A helical minibinder against ribosome recycling factor

The target was a ribosome recycling factor domain-containing protein from a Flavobacteriaceae bacterium.

Target sequence: MNNGESILINIPPLTQERRIELVKLAKSEAENAKVSVRNSRKDANNEIRKSEFSEDIRANYELDIQEITDKYVKKIDSIFSSKEAEILKV

Starting binder, 68 residues: MNILAKLKRAKLDLLKAALQFLLRLNALDDDDDDDDDEAAAERAAQEAELRREIDELEREIEEEEEEE

The site lay mostly on target helices, with hydrophobic residues such as Val37, Ile68, Tyr72 and Ile79 among charged ones such as Asp64, Lys71 and Lys83. The binder laid its first helix along this surface, while its second added mainly polar contacts. Every structure and outcome here was computed, and none was measured. Each mutant was compared with the baseline, the best design up to that point.

The first mutant had glutamate in place of binder Lys11, isoleucine in place of Phe21 and glutamate in place of Ala39. The predicted effect was weaker binding. Lys11 had paired with target Asp64, and Phe21 had rested against target Ala30, Ala33, Ile76 and Phe80. The mutant could not be placed reliably, leaving the cause open.

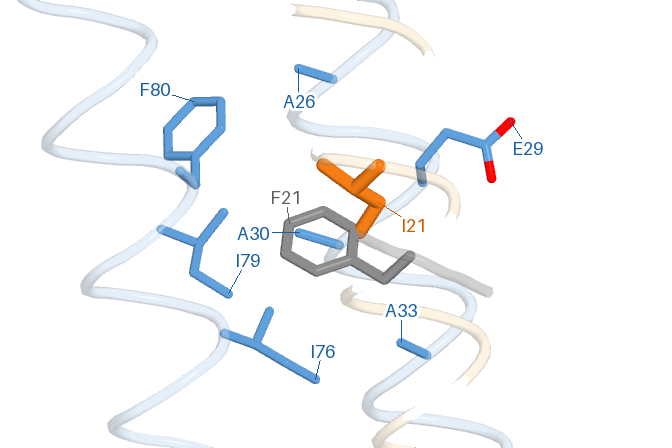
Isoleucine in place of binder Phe21 near target Ala33, Ile76 and Phe80, with the old side chain gray, the new orange and target residues blue. Here and below, any dashes link polar atoms that lie close in one sampled model; the text goes by what most predictions agree on, which may be fewer bonds.

Histidine in place of binder Arg24, with isoleucine in place of both Leu28 and Asp29, reduced predicted affinity. Arg24 and Asp29 had formed salt bridges with target Glu29 and Lys83, respectively. Losing those charges may have mattered, though the new pose was uncertain.

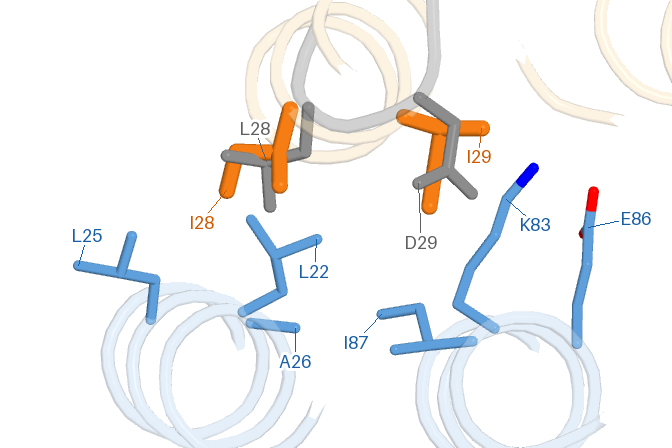
Isoleucine in place of binder Leu28 and Asp29, near target Leu25, Ala26 and Lys83.

Glutamine in place of binder Asp13, tyrosine in place of Ala18 and glutamate in place of Leu25 were predicted to weaken binding. Leu25 had lain against target Ala26 and Ile79, an awkward setting for a charge, and Ala18 against target Tyr72. No dependable pose emerged to distinguish charge from crowding.

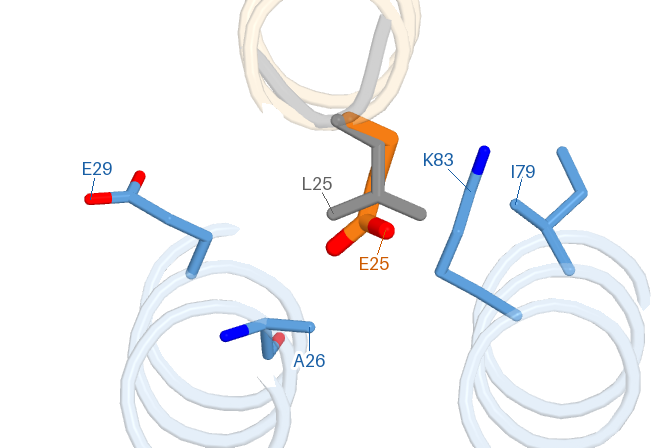
Glutamate in place of binder Leu25, near target Ala26, Ile79 and Lys83.

With phenylalanine in place of binder Leu14, tryptophan in place of Phe21 and aspartate in place of Glu53, the modelled binder plausibly bound worse. Two packed side chains grew, while the acid reaching target Lys71 and Tyr72 shortened. The new contacts could not be established.

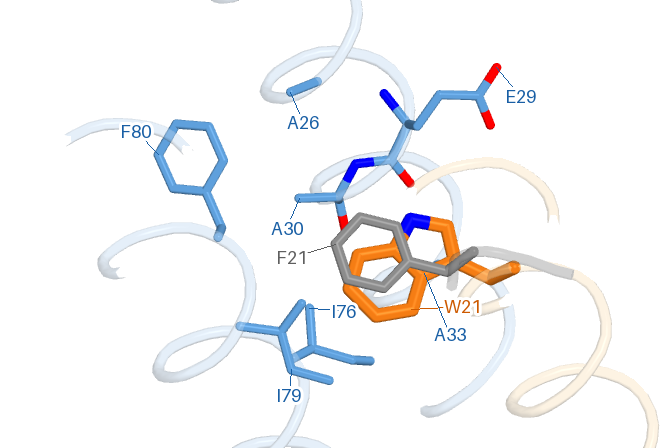
Tryptophan in place of binder Phe21, near target Ala33, Ile76 and Phe80.

With valine in place of binder Leu14, lysine in place of Phe21 and phenylalanine in place of Gln46, the expected effect was weaker binding. Valine offered less reach toward target Val37 and Ile68, and lysine brought charge to a largely nonpolar patch. Without a trustworthy pose, both explanations remained guesses.

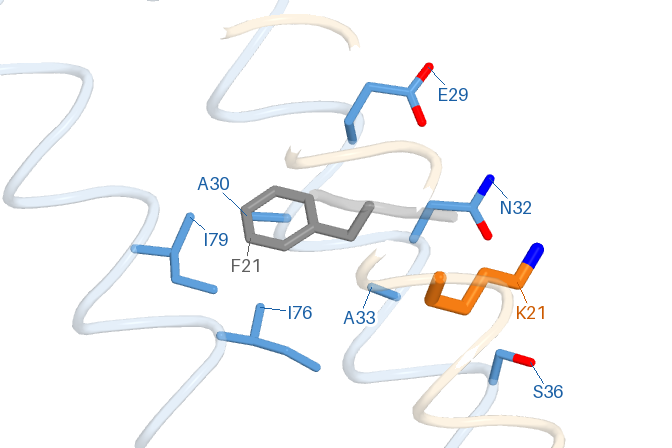
Lysine in place of binder Phe21, near target Glu29, Ala33 and Ile76.

Tyrosine in place of binder Leu28, glutamate in place of Asp29 and arginine in place of Glu49 sharply reduced predicted affinity. Leu28 had touched target Leu25 and Ala26, and Glu49 had paired with target Lys75. Reversing the latter charge may have hurt, but the mutant's position was unresolved.

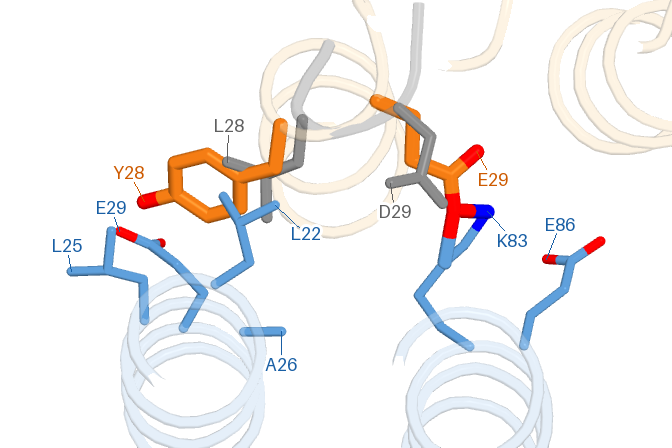
Tyrosine in place of binder Leu28 and glutamate in place of Asp29, near target Leu25, Ala26 and Lys83.

Lysine in place of binder Leu7, leucine in place of Phe21 and arginine in place of Glu42 were predicted to strengthen binding greatly. Lys7 gave up target Ile48 and Ile65, stayed against Tyr61 and took over the Asp64 salt bridge from binder Lys11. Leu21 kept the old contacts except target Phe80, and Arg42 made no lasting contact. The helix may have seated better, though no single edit could be credited. This became the baseline.

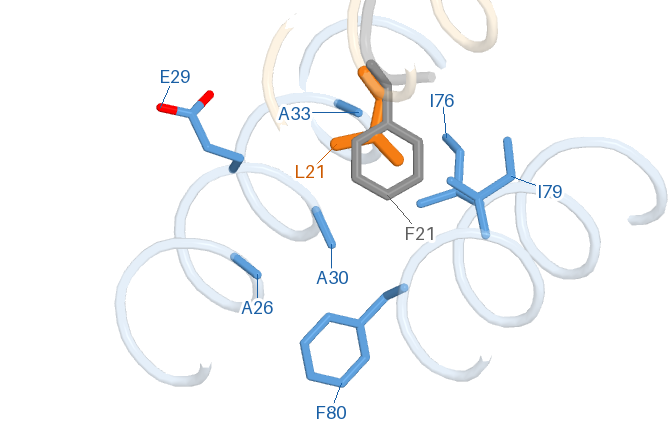
Leucine in place of binder Phe21, near target Ala33, Ile76, Ile79 and Phe80.

With aspartate in place of binder Lys11, methionine in place of Leu14 and glutamate in place of Asp32, the modelled binder plausibly bound better. Asp11 added a salt bridge to target Lys71 and a hydrogen bond to Tyr72. Flexible Met14 kept target Val37, Ile68 and Tyr72 and also reached Ser40, Arg41 and Thr69. Glu32 had no steady partner. Charge matching and fuller packing probably helped, and all three edits were carried forward.

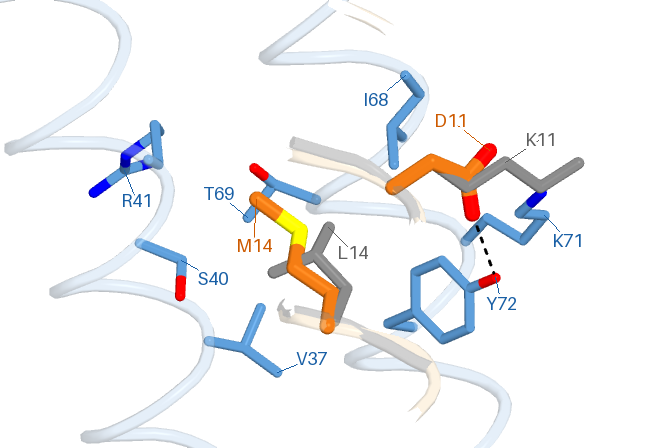
Methionine in place of binder Leu14 and aspartate in place of Lys11, near target Val37, Ile68, Lys71 and Tyr72.

With arginine in place of binder Lys6, isoleucine in place of Ala17 and glutamine in place of Leu22, the predicted effect was stronger binding. Arg6 lost the salt bridge to target Glu47 but lay against Phe53 as well as Tyr61. Ile17 packed against target Ala33, Ser36 and Val37, which alanine had only grazed, while position 22 stayed peripheral. Added packing may explain the gain. This became the baseline.

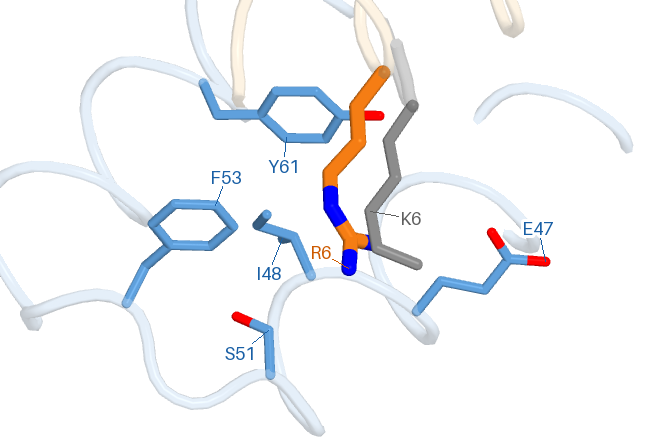
Arginine in place of binder Lys6, near target Glu47, Phe53 and Tyr61.

Alanine in place of binder Leu28, glycine in place of Asp35 and histidine in place of Arg43 left predicted affinity about the same. Ala28 lost most of its packing near target Leu25, His43 hydrogen-bonded to target Lys83, and Gly35 stayed off the interface. The changes were perhaps minor or offsetting, and the baseline stood.

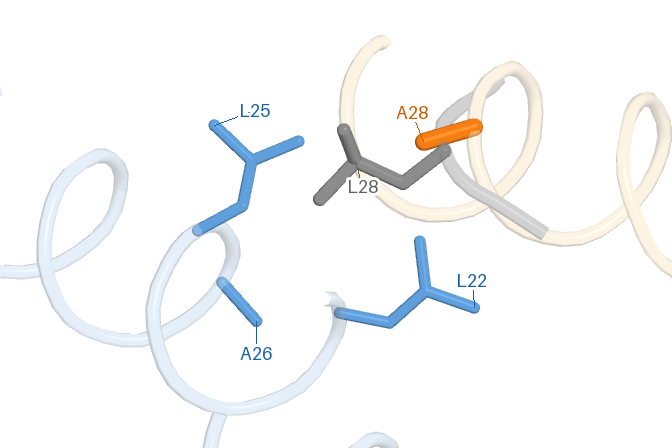
Alanine in place of binder Leu28, near target Leu22, Leu25 and Ala26.

Lysine in place of binder Arg6, serine in place of Asp11 and glutamate in place of Asn26 were predicted to weaken binding. Lys6 regained target Glu47, but Ser11 lost the bonds to target Lys71 and Tyr72, and Glu26 lost asparagine's hydrogen bond to target Lys83. The lost bonds apparently outweighed the gains.

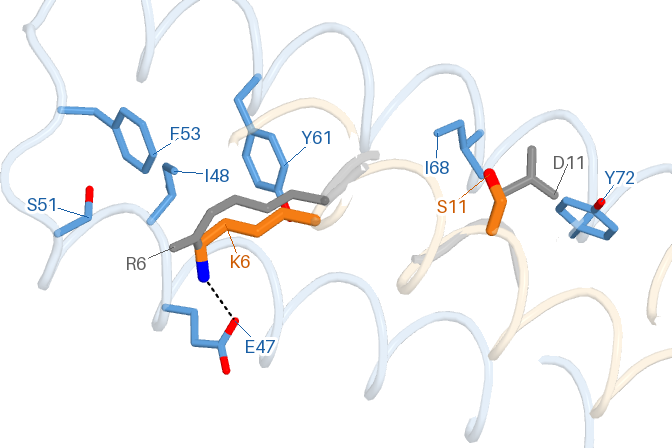
Lysine in place of binder Arg6 and serine in place of Asp11, near target Glu47, Tyr61 and Tyr72.

With histidine in place of binder Asn2, arginine in place of Lys7 and tryptophan in place of Leu21, the modelled binder plausibly bound far worse. His2 had no steady contact, Arg7 kept target Asp64, and Trp21 added target Phe80 and a hydrogen bond to the Glu29 backbone. Nearby, however, binder Leu25 lost target Ile79, and Asn26 lost target Lys83. The large ring may have displaced its neighbors.

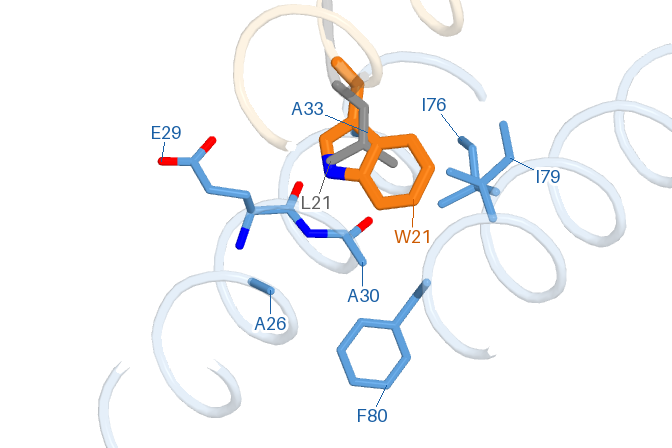
Tryptophan in place of binder Leu21, near target Glu29, Ile79 and Phe80.

With phenylalanine in place of both binder Asp11 and Leu15, and tryptophan in place of Asn26, the expected effect was much weaker binding. Phe11 still touched target Ile68 and Tyr72 but could not make aspartate's polar bonds. Phe15 only brushed target Tyr72, and Trp26 lost the hydrogen bond to target Lys83. Aromatic bulk seemed a poor exchange for these interactions.

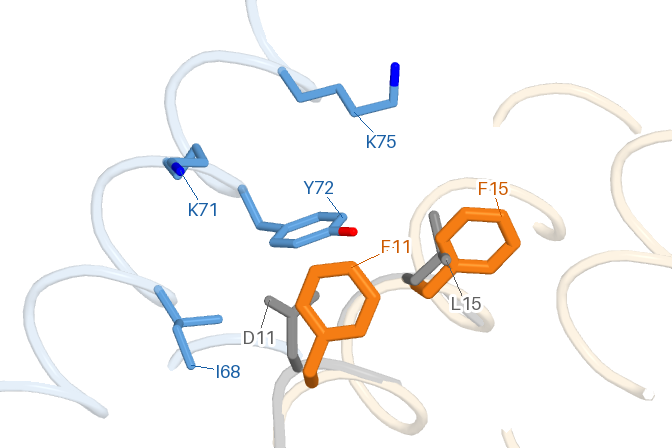
Phenylalanine in place of binder Asp11 and Leu15, near target Ile68, Lys71 and Tyr72.

Isoleucine in place of binder Arg6, arginine in place of Leu15 and methionine in place of Ala18 greatly reduced predicted affinity. Ile6 left target Phe53 and Tyr61 for Ala44, Glu47 and Ile48. Arg15 kept target Tyr72, and Met18 packed against target Tyr72, Lys75 and Ile79. Binder Ile3, Asp11 and Leu25 all lost some packing, suggesting a shifted helix.

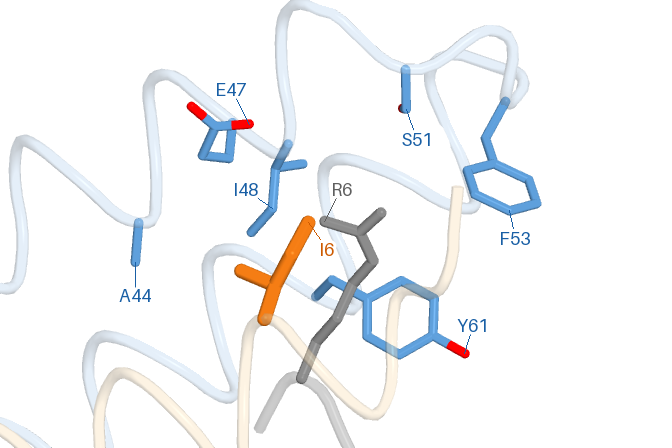
Isoleucine in place of binder Arg6, near target Ile48, Phe53 and Tyr61.

Glutamate in place of both binder Asp11 and Asp29, with histidine in place of Arg42, was predicted to leave binding about unchanged. Both longer acids kept their salt bridges, to target Lys71 and Lys83 respectively. His42 hydrogen-bonded to target Glu86, with which arginine had by then formed a salt bridge. Charge seemed to matter more than length for these acids. The baseline stood.

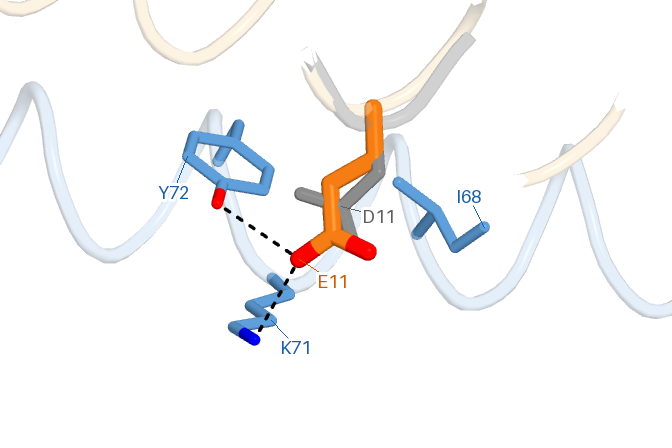
Glutamate in place of binder Asp11, near target Ile68, Lys71 and Tyr72.

With arginine in place of binder Lys7, asparagine in place of Leu21 and aspartate in place of Glu32, the modelled binder plausibly bound about as well, and the baseline stayed. Arg7 kept target Asp64, but Asn21 retained only target Ala33, and Asp32 lost target Leu14 and Leu22. The contacts did not explain this tolerance. It did suggest that arginine was not the main problem in the earlier Arg7 mutant.

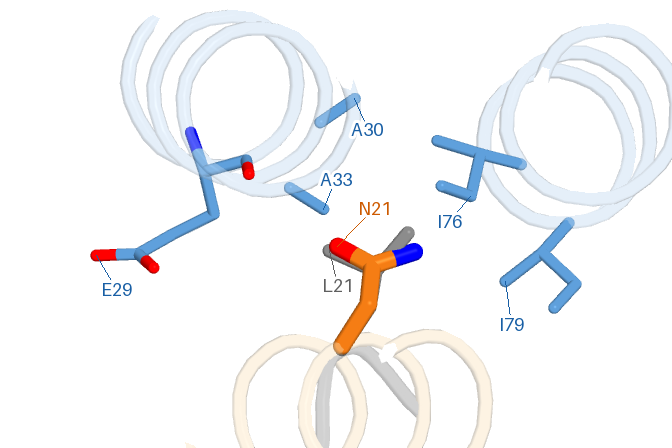
Asparagine in place of binder Leu21, near target Ala33, Ile76 and Ile79.

With tyrosine in place of binder Arg6, arginine in place of Gln22 and isoleucine in place of Gln46, the predicted effect was much weaker binding. Tyr6 added contacts with target Glu47 and Ile48, but Arg22 brought like charge near target Lys83, and Ile46 lost the hydrogen bond to target Glu86. Binder Asn26 and Arg42 also lost their bonds to those two residues, so disruption there may have dominated.

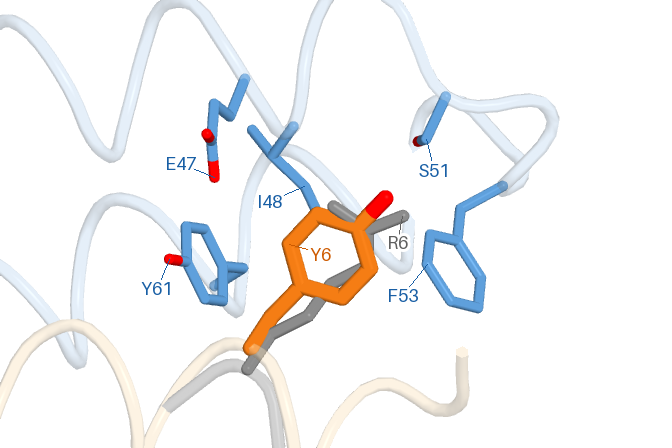
Tyrosine in place of binder Arg6, near target Glu47, Phe53 and Tyr61.

The best design was therefore the ninth mutant, predicted to bind far better than the start. It carried Arg6, Lys7, Asp11, Met14, Ile17, Leu21, Gln22, Glu32 and Arg42.

Final sequence: MNILARKKRADLDMLKIALQLQLRLNALDDDEDDDDDEAAARRAAQEAELRREIDELEREIEEEEEEE

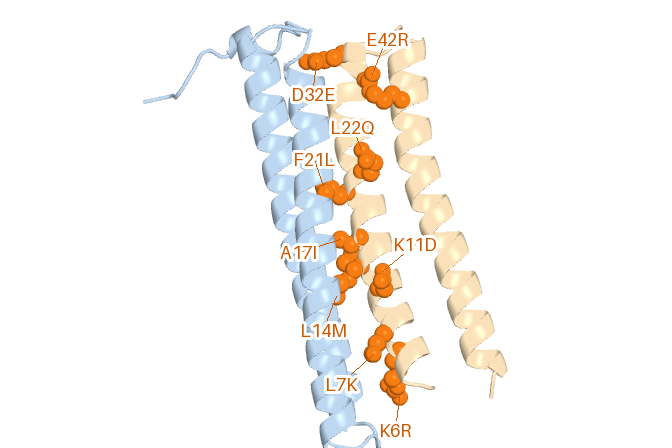
The final complex, with the target pale blue, the binder pale orange and side chains changed from the start as orange spheres.

Although edits were never tested singly, the predictions favored a first helix combining hydrophobic packing with matched charges. Binder Ile3 and Arg6 covered target Phe53 and Tyr61, a basic residue at binder position 7 met target Asp64, and an acid at 11 met target Lys71 and Tyr72. Binder Met14, Leu15, Ile17, Leu21 and Leu25 supplied aliphatic packing along target Ala33, Val37, Ile68, Tyr72 and Ile79, though position 21 also tolerated asparagine. Polar partners for target Lys83 and Glu86, at binder positions 26, 29, 42 and 46, completed the interface.

The predictions argued against mutants with tryptophan at binder position 21, an uncharged residue at 11, isoleucine or tyrosine at 6, or new positive charge facing target Lys75 or Lys83. They favored keeping the fit of the whole helix over adding contacts at any one residue.